The target is a phage integrase N-terminal SAM-like domain-containing protein from Microbacterium.

Target sequence: MANPEQQVFDAMMDGWRNQQLSRGLREQTIQNRVATVARFREFADKPPWKWTVADVDEFTREATDRRLALSTLRHHHGAIRGFCDYLTNPLYDWMEICEREFGEIPSQVCLPWNTVAHRLSSRATESAGRSPTTRWSACSTPLTPGLSCS

Starting binder sequence: SKELLRILRDALSKELKKFEKKHPKHKKRKGKNPLKDIIKFLEKNAGDVSSNYYKIHDNIYDGVLEYGGGFTEEEADEIADEVAEAVIEELQ

This is the structural model for those sequences.
Amino acid sequence: MANPEQQVFDAMMDGWRNQQLSRGLREQTIQNRVATVARFREFADKPPWKWTVADVDEFTREATDRRLALSTLRHHHGAIRGFCDYLTNPLYDWMEICEREFGEIPSQVCLPWNTVAHRLSSRATESAGRSPTTRWSACSTPLTPGLSCS
Amino acid sequence: SKELLRILRDALSKELKKFEKKHPKHKKRKGKNPLKDIIKFLEKNAGDVSSNYYKIHDNIYDGVLEYGGGFTEEEADEIADEVAEAVIEELQ
Repeated sequence: MANPEQQVFDAMMDGWRNQQLSRGLREQTIQNRVATVARFREFADKPPWKWTVADVDEFTREATDRRLALSTLRHHHGAIRGFCDYLTNPLYDWMEICEREFGEIPSQVCLPWNTVAHRLSSRATESAGRSPTTRWSACSTPLTPGLSCS
Repeated sequence: SKELLRILRDALSKELKKFEKKHPKHKKRKGKNPLKDIIKFLEKNAGDVSSNYYKIHDNIYDGVLEYGGGFTEEEADEIADEVAEAVIEELQ
């Protein structure tokens, strides 16, 4: 029997490749993003409709343990975010398909507070003529958030 | 969306000029207009973005990397950070 979860994931990736081409992204960029999402899929060991914010947190922690450059980590988050944006876009039927076939829907798991917030961190140190906004810098947590916010 | 594209164009123009001053290797782009090409990419990809920082950042990053004419990933990330912050600040 065919694995319907894998068949749906493969179709999602094919559709996302085509969507990225339509956006004007070039093949090398698309390949890099697809490879990142495939690696995240293997890491989480579950289909996209079961992904959580905690999965991204753990992926980020492992990348930090490997000492990946911050720009590389932001690229990884951007790729996963872009894929989740594609899956949750109402112009495509993925949420309906997943709900019908599996009883769950994909969601955006790369949020402002669980991805590398280079803007929030670096902007907060630039004090002359600008104050950090409490909407961005005060609520942001680093990759290894402390327990103090509770 | 026309207001978002105007803000994007102004901020991106400012950051590209700043970057060219810091990194003279990019000053040799006479006759090229990467701003125009990047803005065309952003216009095509603006979508229904309601001031979401990382969506704005990611689109700018993609546009700069694809159409900026020789930026590294680190350079595109830096430009995207600066432009996205300026855009979000202006929208507030």

All the structures and outcomes below are computed, with each substitution's effect inferred from a predicted complex rather than measured.

Q: Binder residues H57, in helix 4, and E82, in helix 5, make no lasting contact with the target. Do H57Y and E82D reduce the binder's affinity?

A: No, predicted affinity increases, and this candidate becomes the parent sequence. Y57 rests against the target's H118, while D82 finds no steady partner. The larger ring may explain the gain, but neither substitution is tested alone.

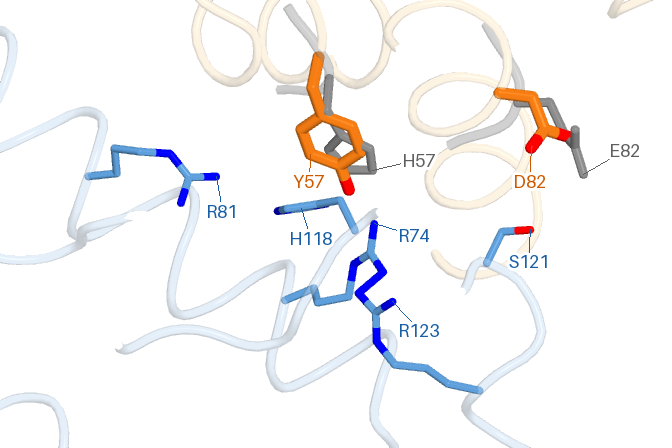
H57Y and E82D with target residues including R74, R81 and H118, showing old side chains in gray, new ones in orange and the target's in blue. Throughout, dashed lines are the polar contacts of just the one model drawn; the discussion ignores those that don't recur across predictions.

Q: E66, in binder helix 4, lies against the target's L25, R26 and T29 and hydrogen-bonds to the last two. Can you tell me whether E66Q damages the interface?

A: Yes, predicted binding suffers badly. Q66 keeps those contacts and even adds a hydrogen bond to the R26 backbone. Since glutamine is nearly the same shape as glutamate, the likely loss is the negative charge beside that arginine.

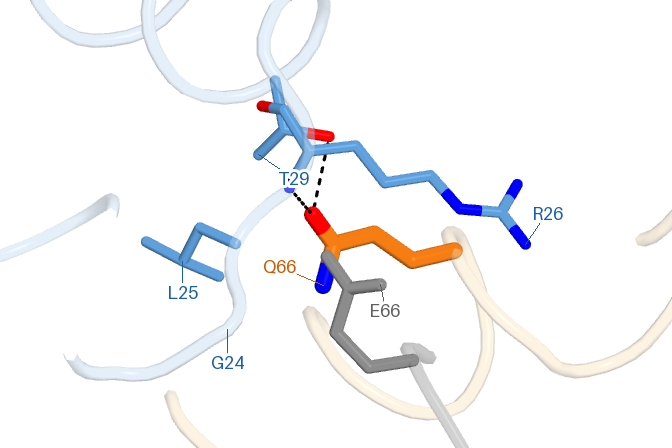
E66Q with target residues L25, R26 and T29.

Q: Next to E66, the binder's Y67 hydrogen-bonds to the target's G24 backbone and leans on R26. What do E66N and Y67S do to the strength of the complex?

A: They weaken it greatly in the prediction. The binder shifts, N66 bonds to the target's G24 and R26 backbone but loses T29, and S67 only grazes R26. Losing either the charge or the ring could be responsible.

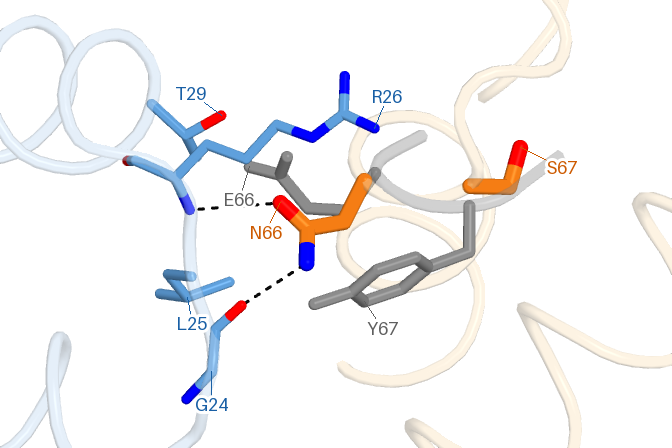
E66N and Y67S with target residues G24, L25, R26 and T29.

Q: In binder helix 4, K55 forms a salt bridge with the target's D85 and Y57 touches H118. In helix 5, E73 meets the target's H75 and I88 has no partner. Do K55Y, Y57L, E73P and I88E reduce affinity?

A: Yes, predicted affinity decreases. The binder moves and E88 hydrogen-bonds to the target's W136. L57 still reaches H118, but the salt bridge and the H75 contact disappear. Those losses, or a proline straining the helix, may outweigh the new bond.

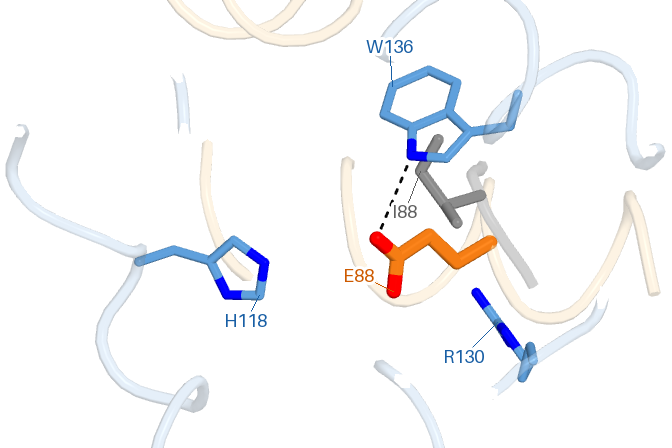
I88E with target residues H118, R130 and W136, the old binder overlaid on the new pose.

Q: The binder's D48 in helix 3, S51 in the following loop and D82 have no steady partners, while Y57 touches the target's H118. Do D48F, S51E, Y57H and D82E damage the interface?

A: Yes, predicted binding suffers severely. The binder cannot be placed reliably, so there are no contacts to interpret. Two substitutions undo the earlier gain, but none of the four can be singled out.

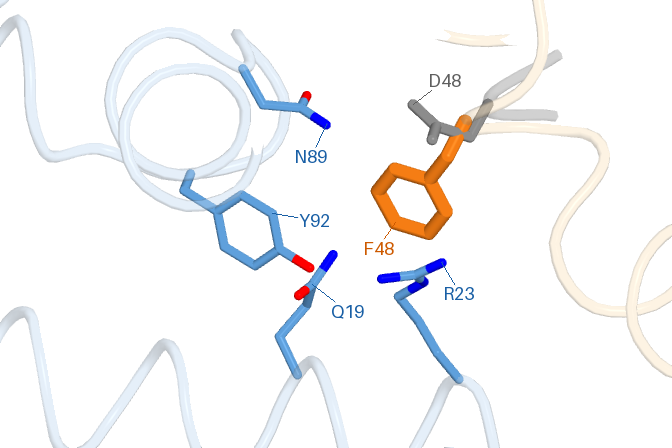
D48F with target residues Q19, R23, N89 and Y92.

Q: N59, in binder helix 4, hydrogen-bonds to the target's R23. What does N59D do to the strength of the complex?

A: It weakens the modelled complex greatly. D59 makes a salt bridge with R23, yet the binder shifts. The contacts do not explain the loss, though a further acid beside the binder's D58 and D62 may crowd too much negative charge together.

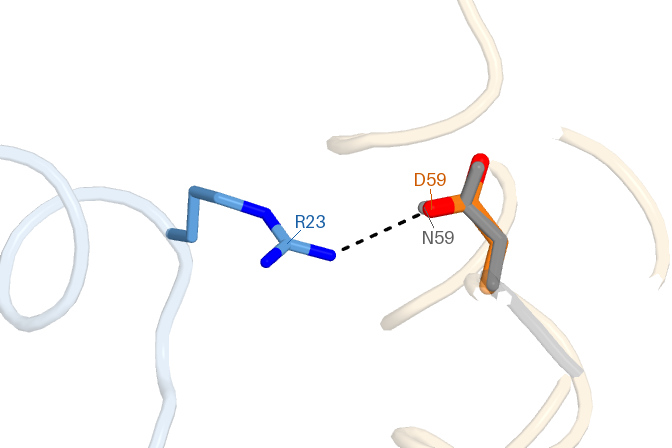
N59D with the target's R23, the old binder overlaid on the new pose.

Q: In binder helix 4, Y61 hydrogen-bonds to the target's H75, and D62 touches L25 and pairs with R23 and R33. The binder's E73 also meets H75, while D48 is unpartnered. Do D48F, Y61L, D62I and E73L reduce affinity?

A: No, predicted affinity increases, and all four enter the parent sequence. In a shifted pose, F48 covers the target's Q19 and R23, L61 meets H75, I62 sits on L25, and L73 spans S71, T72 and H75. The binder's Y57 moves from the target's H118 to R74. Burying nonpolar surface probably repays the lost salt bridges, though the credit belongs to the group.

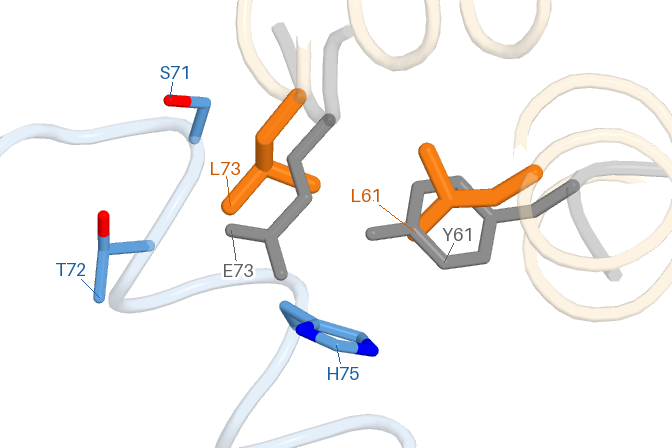
E73L and Y61L with target residues S71, T72 and H75.

Q: The binder's F48 now lies on the target's Q19 and R23, K55 pairs with D85, and L61 touches H75. E85, in binder helix 5, brushes the target's R119 and L120. Would you expect F48P, K55I, L61N and E85P to damage the interface?

A: Yes, predicted binding suffers heavily. The binder shifts, P48 loses contact and I55 cannot form the salt bridge. N61 bonds to the target's H75 and P85 touches L120, but these probably cannot offset the losses and two prolines in helices.

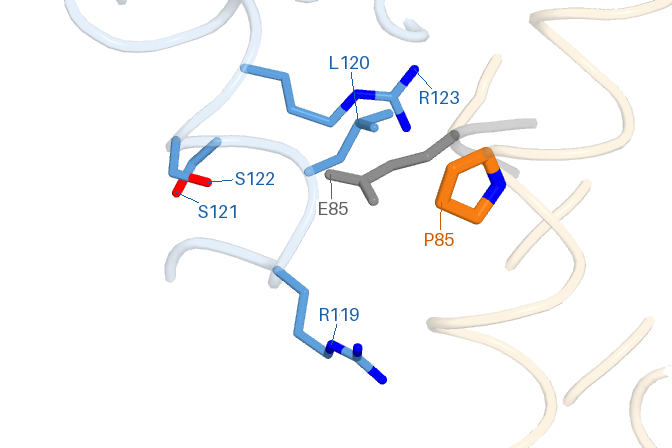
E85P with target residues R119, L120 and R123.

Q: K44, in binder helix 3, hydrogen-bonds to the target's S22 backbone and lies along R23. The binder's L5, in helix 1, and I60, in helix 4, have no steady partners, and E85 is marginal. What do L5R, K44E, I60L and E85D do to the complex?

A: They weaken it in the prediction. E44 loses both contacts, and the binder's F48 comes off Q19 and R23. R5 and L60 stay unpartnered, and the new aspartate only skims the target's H118 and R119. Loosening helix 3 is a plausible cause, although the other substitutions could disturb the fold.

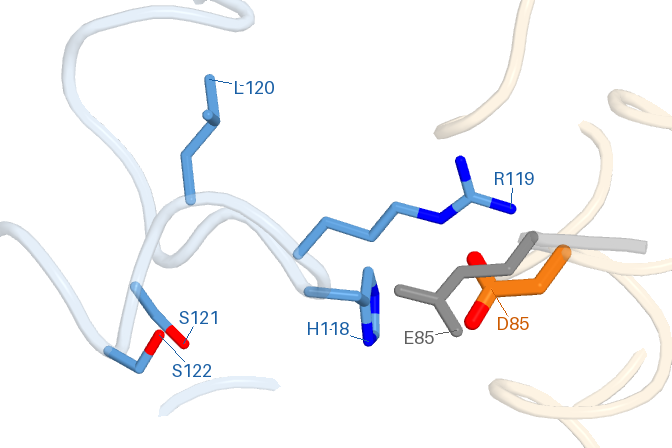
E85D with target residues H118, R119 and L120.

Q: The binder's L61 rests on the target's H75, while E66 forms a salt bridge with R26 and hydrogen-bonds to its backbone and to T29. Do L61K and E66Y reduce affinity?

A: Yes, predicted affinity falls sharply. K61 makes only glancing contacts, and Y66 bonds to the target's H75 but gives up the salt bridge and the bond to T29. This again suggests that position 66 needs an acid, though a lysine near the target's R74 may also hurt.

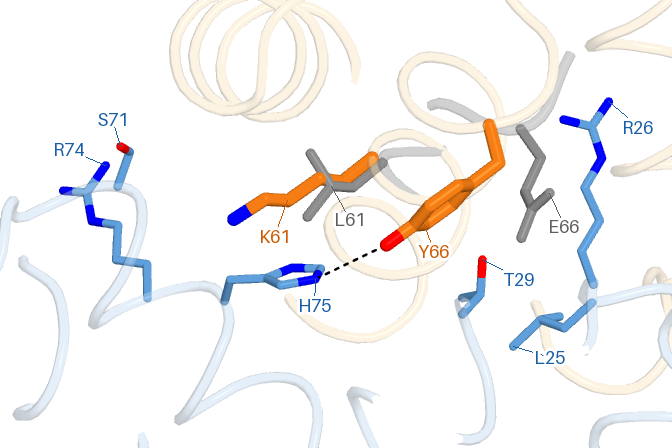
E66Y and L61K with target residues R26, T29, R74 and H75.

Q: The binder's I62 sits against the target's L25. Can you tell me whether I62S damages the interface?

A: Yes, predicted binding suffers greatly. S62 hardly reaches L25 or R33, and the binder's F48 loses the target's Q19. Serine probably fails because it offers neither isoleucine's nonpolar bulk nor the original aspartate's charge.

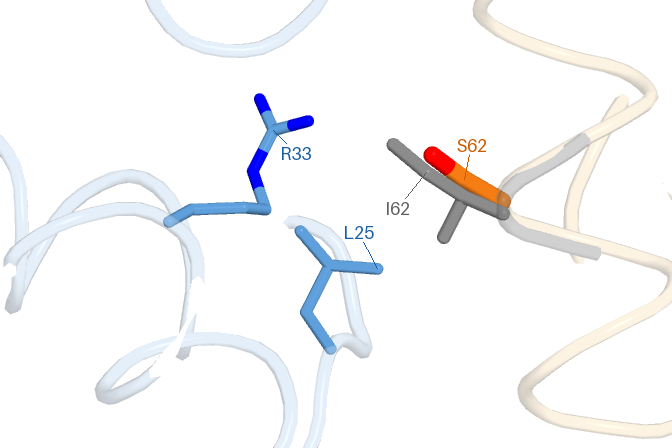
I62S with target residues L25 and R33.

Q: In binder helix 5, E74 brushes the target's S71, while D77 touches S71 and forms a salt bridge with R74. What do E74K and D77T do to the complex?

A: They weaken it in the prediction. Both keep some contact with S71, but the salt bridge goes, the pose shifts and the binder's L61 leaves the target's H75. Removing two acids and adding a lysine near an arginine is a likely cause.

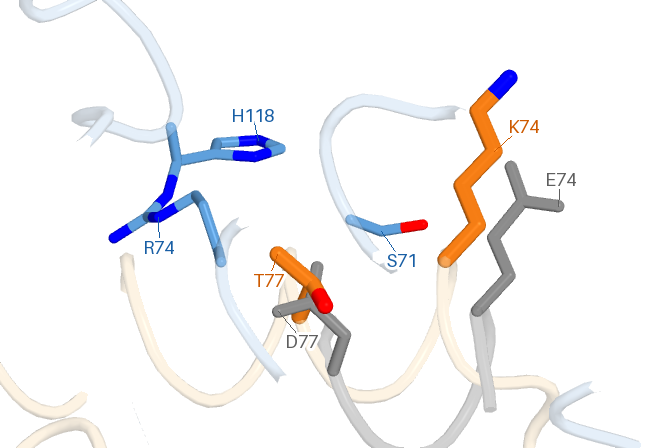
D77T and E74K with target residues S71, R74 and H118.

Q: The binder's K55 pairs with the target's D85, and L73 covers S71, T72 and H75. Do K55H and L73Q reduce affinity?

A: Yes, predicted affinity decreases. Q73 hydrogen-bonds to the target's T72 and H75 but leaves S71, and the mostly neutral H55 loses the salt bridge. The new bonds apparently do not replace the charge pair and nonpolar cover.

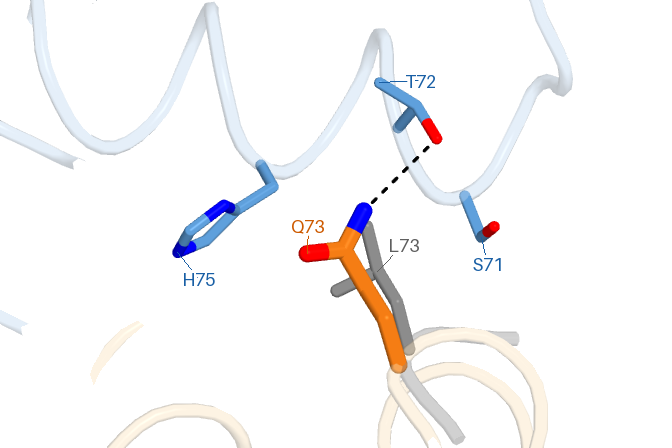
L73Q with target residues S71, T72 and H75.

Q: In binder helix 3, F41 touches the target's L25 and F48 touches Q19 and R23. Y53, in helix 4, meets the target's H118, while E78, in helix 5, is unpartnered. Do F41L, F48W, Y53N and E78Q damage the interface?

A: Yes, predicted binding suffers badly. W48 keeps its partners, but L41 trades the target's L25 for G24, N53 only skims H118 and its surroundings, and Q78 grazes R119. Losing two aromatic rings may be the main cost.

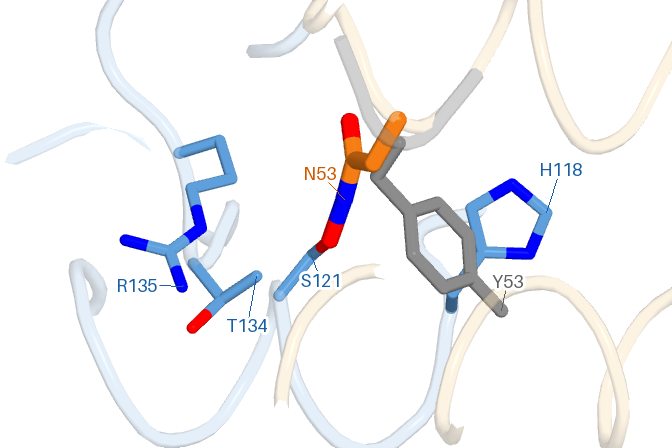
Y53N with target residues H118, S121, T134 and R135, the old binder overlaid on the new pose.

Q: The binder's F41 rests on the target's L25, and K44 bonds to the S22 backbone alongside R23. What do F41Y and K44R do to the complex?

A: They weaken it in the prediction. Y41 keeps L25 and R44 keeps R23, but the bond to S22 disappears. That loss, or a hydroxyl in a nonpolar contact, could explain why such conservative substitutions carry a cost.

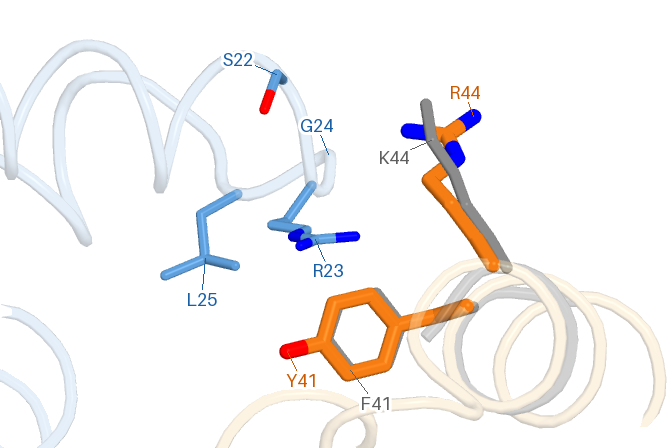
K44R and F41Y with target residues S22, R23 and L25, the old binder overlaid on the new pose.

Q: The binder's E66 lies against the target's R26 and T29, with hydrogen bonds to both and a salt bridge to R26. Does E66D reduce affinity?

A: No, predicted affinity increases, and D66 joins the parent sequence. It keeps the hydrogen bonds, though not the salt bridge, and the binder's F41 gains contact with the target's G24. The shorter acid may fit this loop more snugly while keeping negative charge near R26, which Q, N and Y cannot supply.

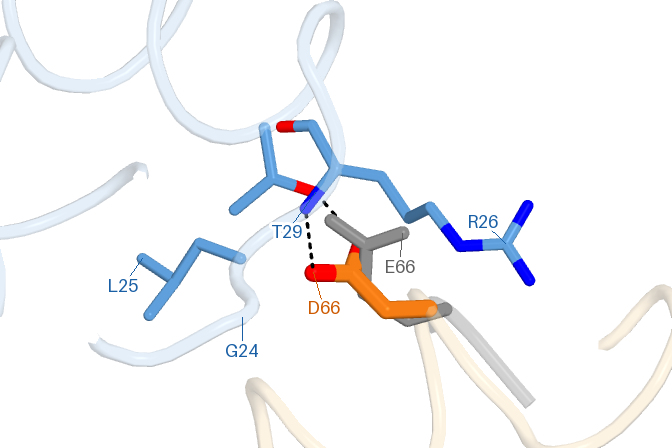
E66D with target residues G24, L25, R26 and T29.

Q: The binder's I62 touches the target's L25, and E85 brushes R119 and L120. Would you expect I62K and E85H to damage the interface?

A: Yes, predicted binding suffers severely. H85 meets the target's R123. K62 still touches L25 but brings positive charge close to R23 and R33, so repulsion is the likeliest cause, although it is not tested alone.

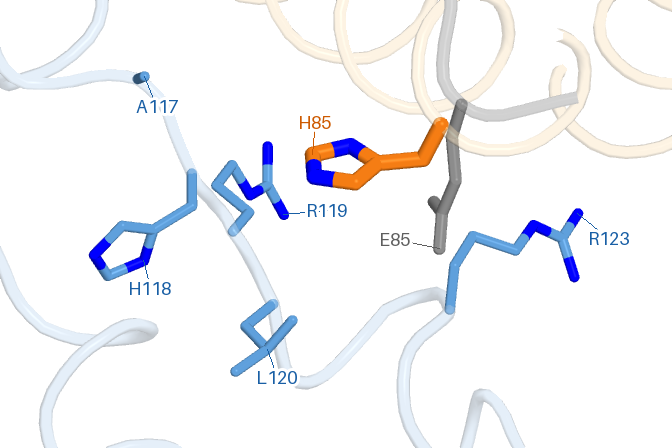
E85H with target residues R119, L120 and R123.

Q: L65, in binder helix 4, only grazes the target's H75. What does L65E do to the strength of the complex?

A: Nothing notable in the prediction, and the parent sequence keeps L65. E65 touches the target's T29 and hydrogen-bonds to N32 and H75, but those bonds may merely replace ones it would make with water.

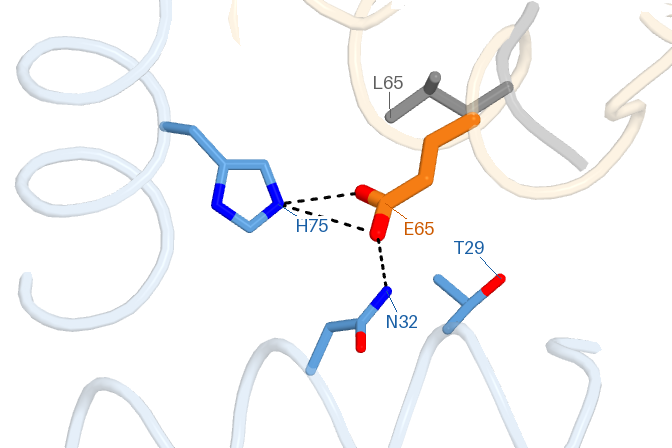
L65E with target residues T29, N32 and H75.

The best design carries D48F, H57Y, Y61L, D62I, E66D, E73L and E82D. Its interface is confidently modelled, and it is predicted to bind far better than the starting binder.

Final binder sequence: SKELLRILRDALSKELKKFEKKHPKHKKRKGKNPLKDIIKFLEKNAGFVSSNYYKIYDNILIGVLDYGGGFTLEEADEIADDVAEAVIEELQ

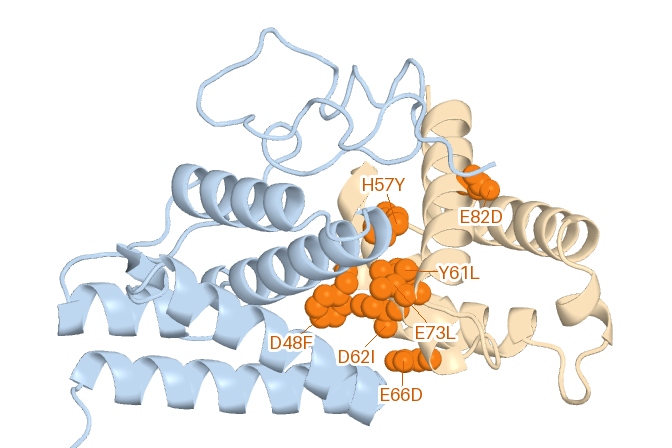
The final complex, with the target in pale blue, the binder in pale orange and side chains that differ from the start as orange spheres.

So what does this target want? The clearest evidence comes from single substitutions around its R23 to T29 stretch. The predictions favor an acid at binder position 66, preferably aspartate, a neutral asparagine at 59 to bond with the target's R23, and a bulky nonpolar residue at 62 against L25. The binder's F41, K44, N45, F48 and Y67 complete that patch.

With less certainty, since these positions change in groups or not at all, the predictions favor leucines at binder positions 61 and 73 around the target's H75, and tyrosines at 53, 54 and 57 against H118, P112 and R74. They also favor complementary charges: the binder's K55 with the target's D85, and the binder's D58, D77, D81 and D82 with the target's R81, R74 and R119.

The predictions argue against positive charge near those arginines, prolines in the binding helices, and trading nonpolar contacts for small polar side chains. An extra hydrogen bond or salt bridge is not enough by itself to improve predicted binding.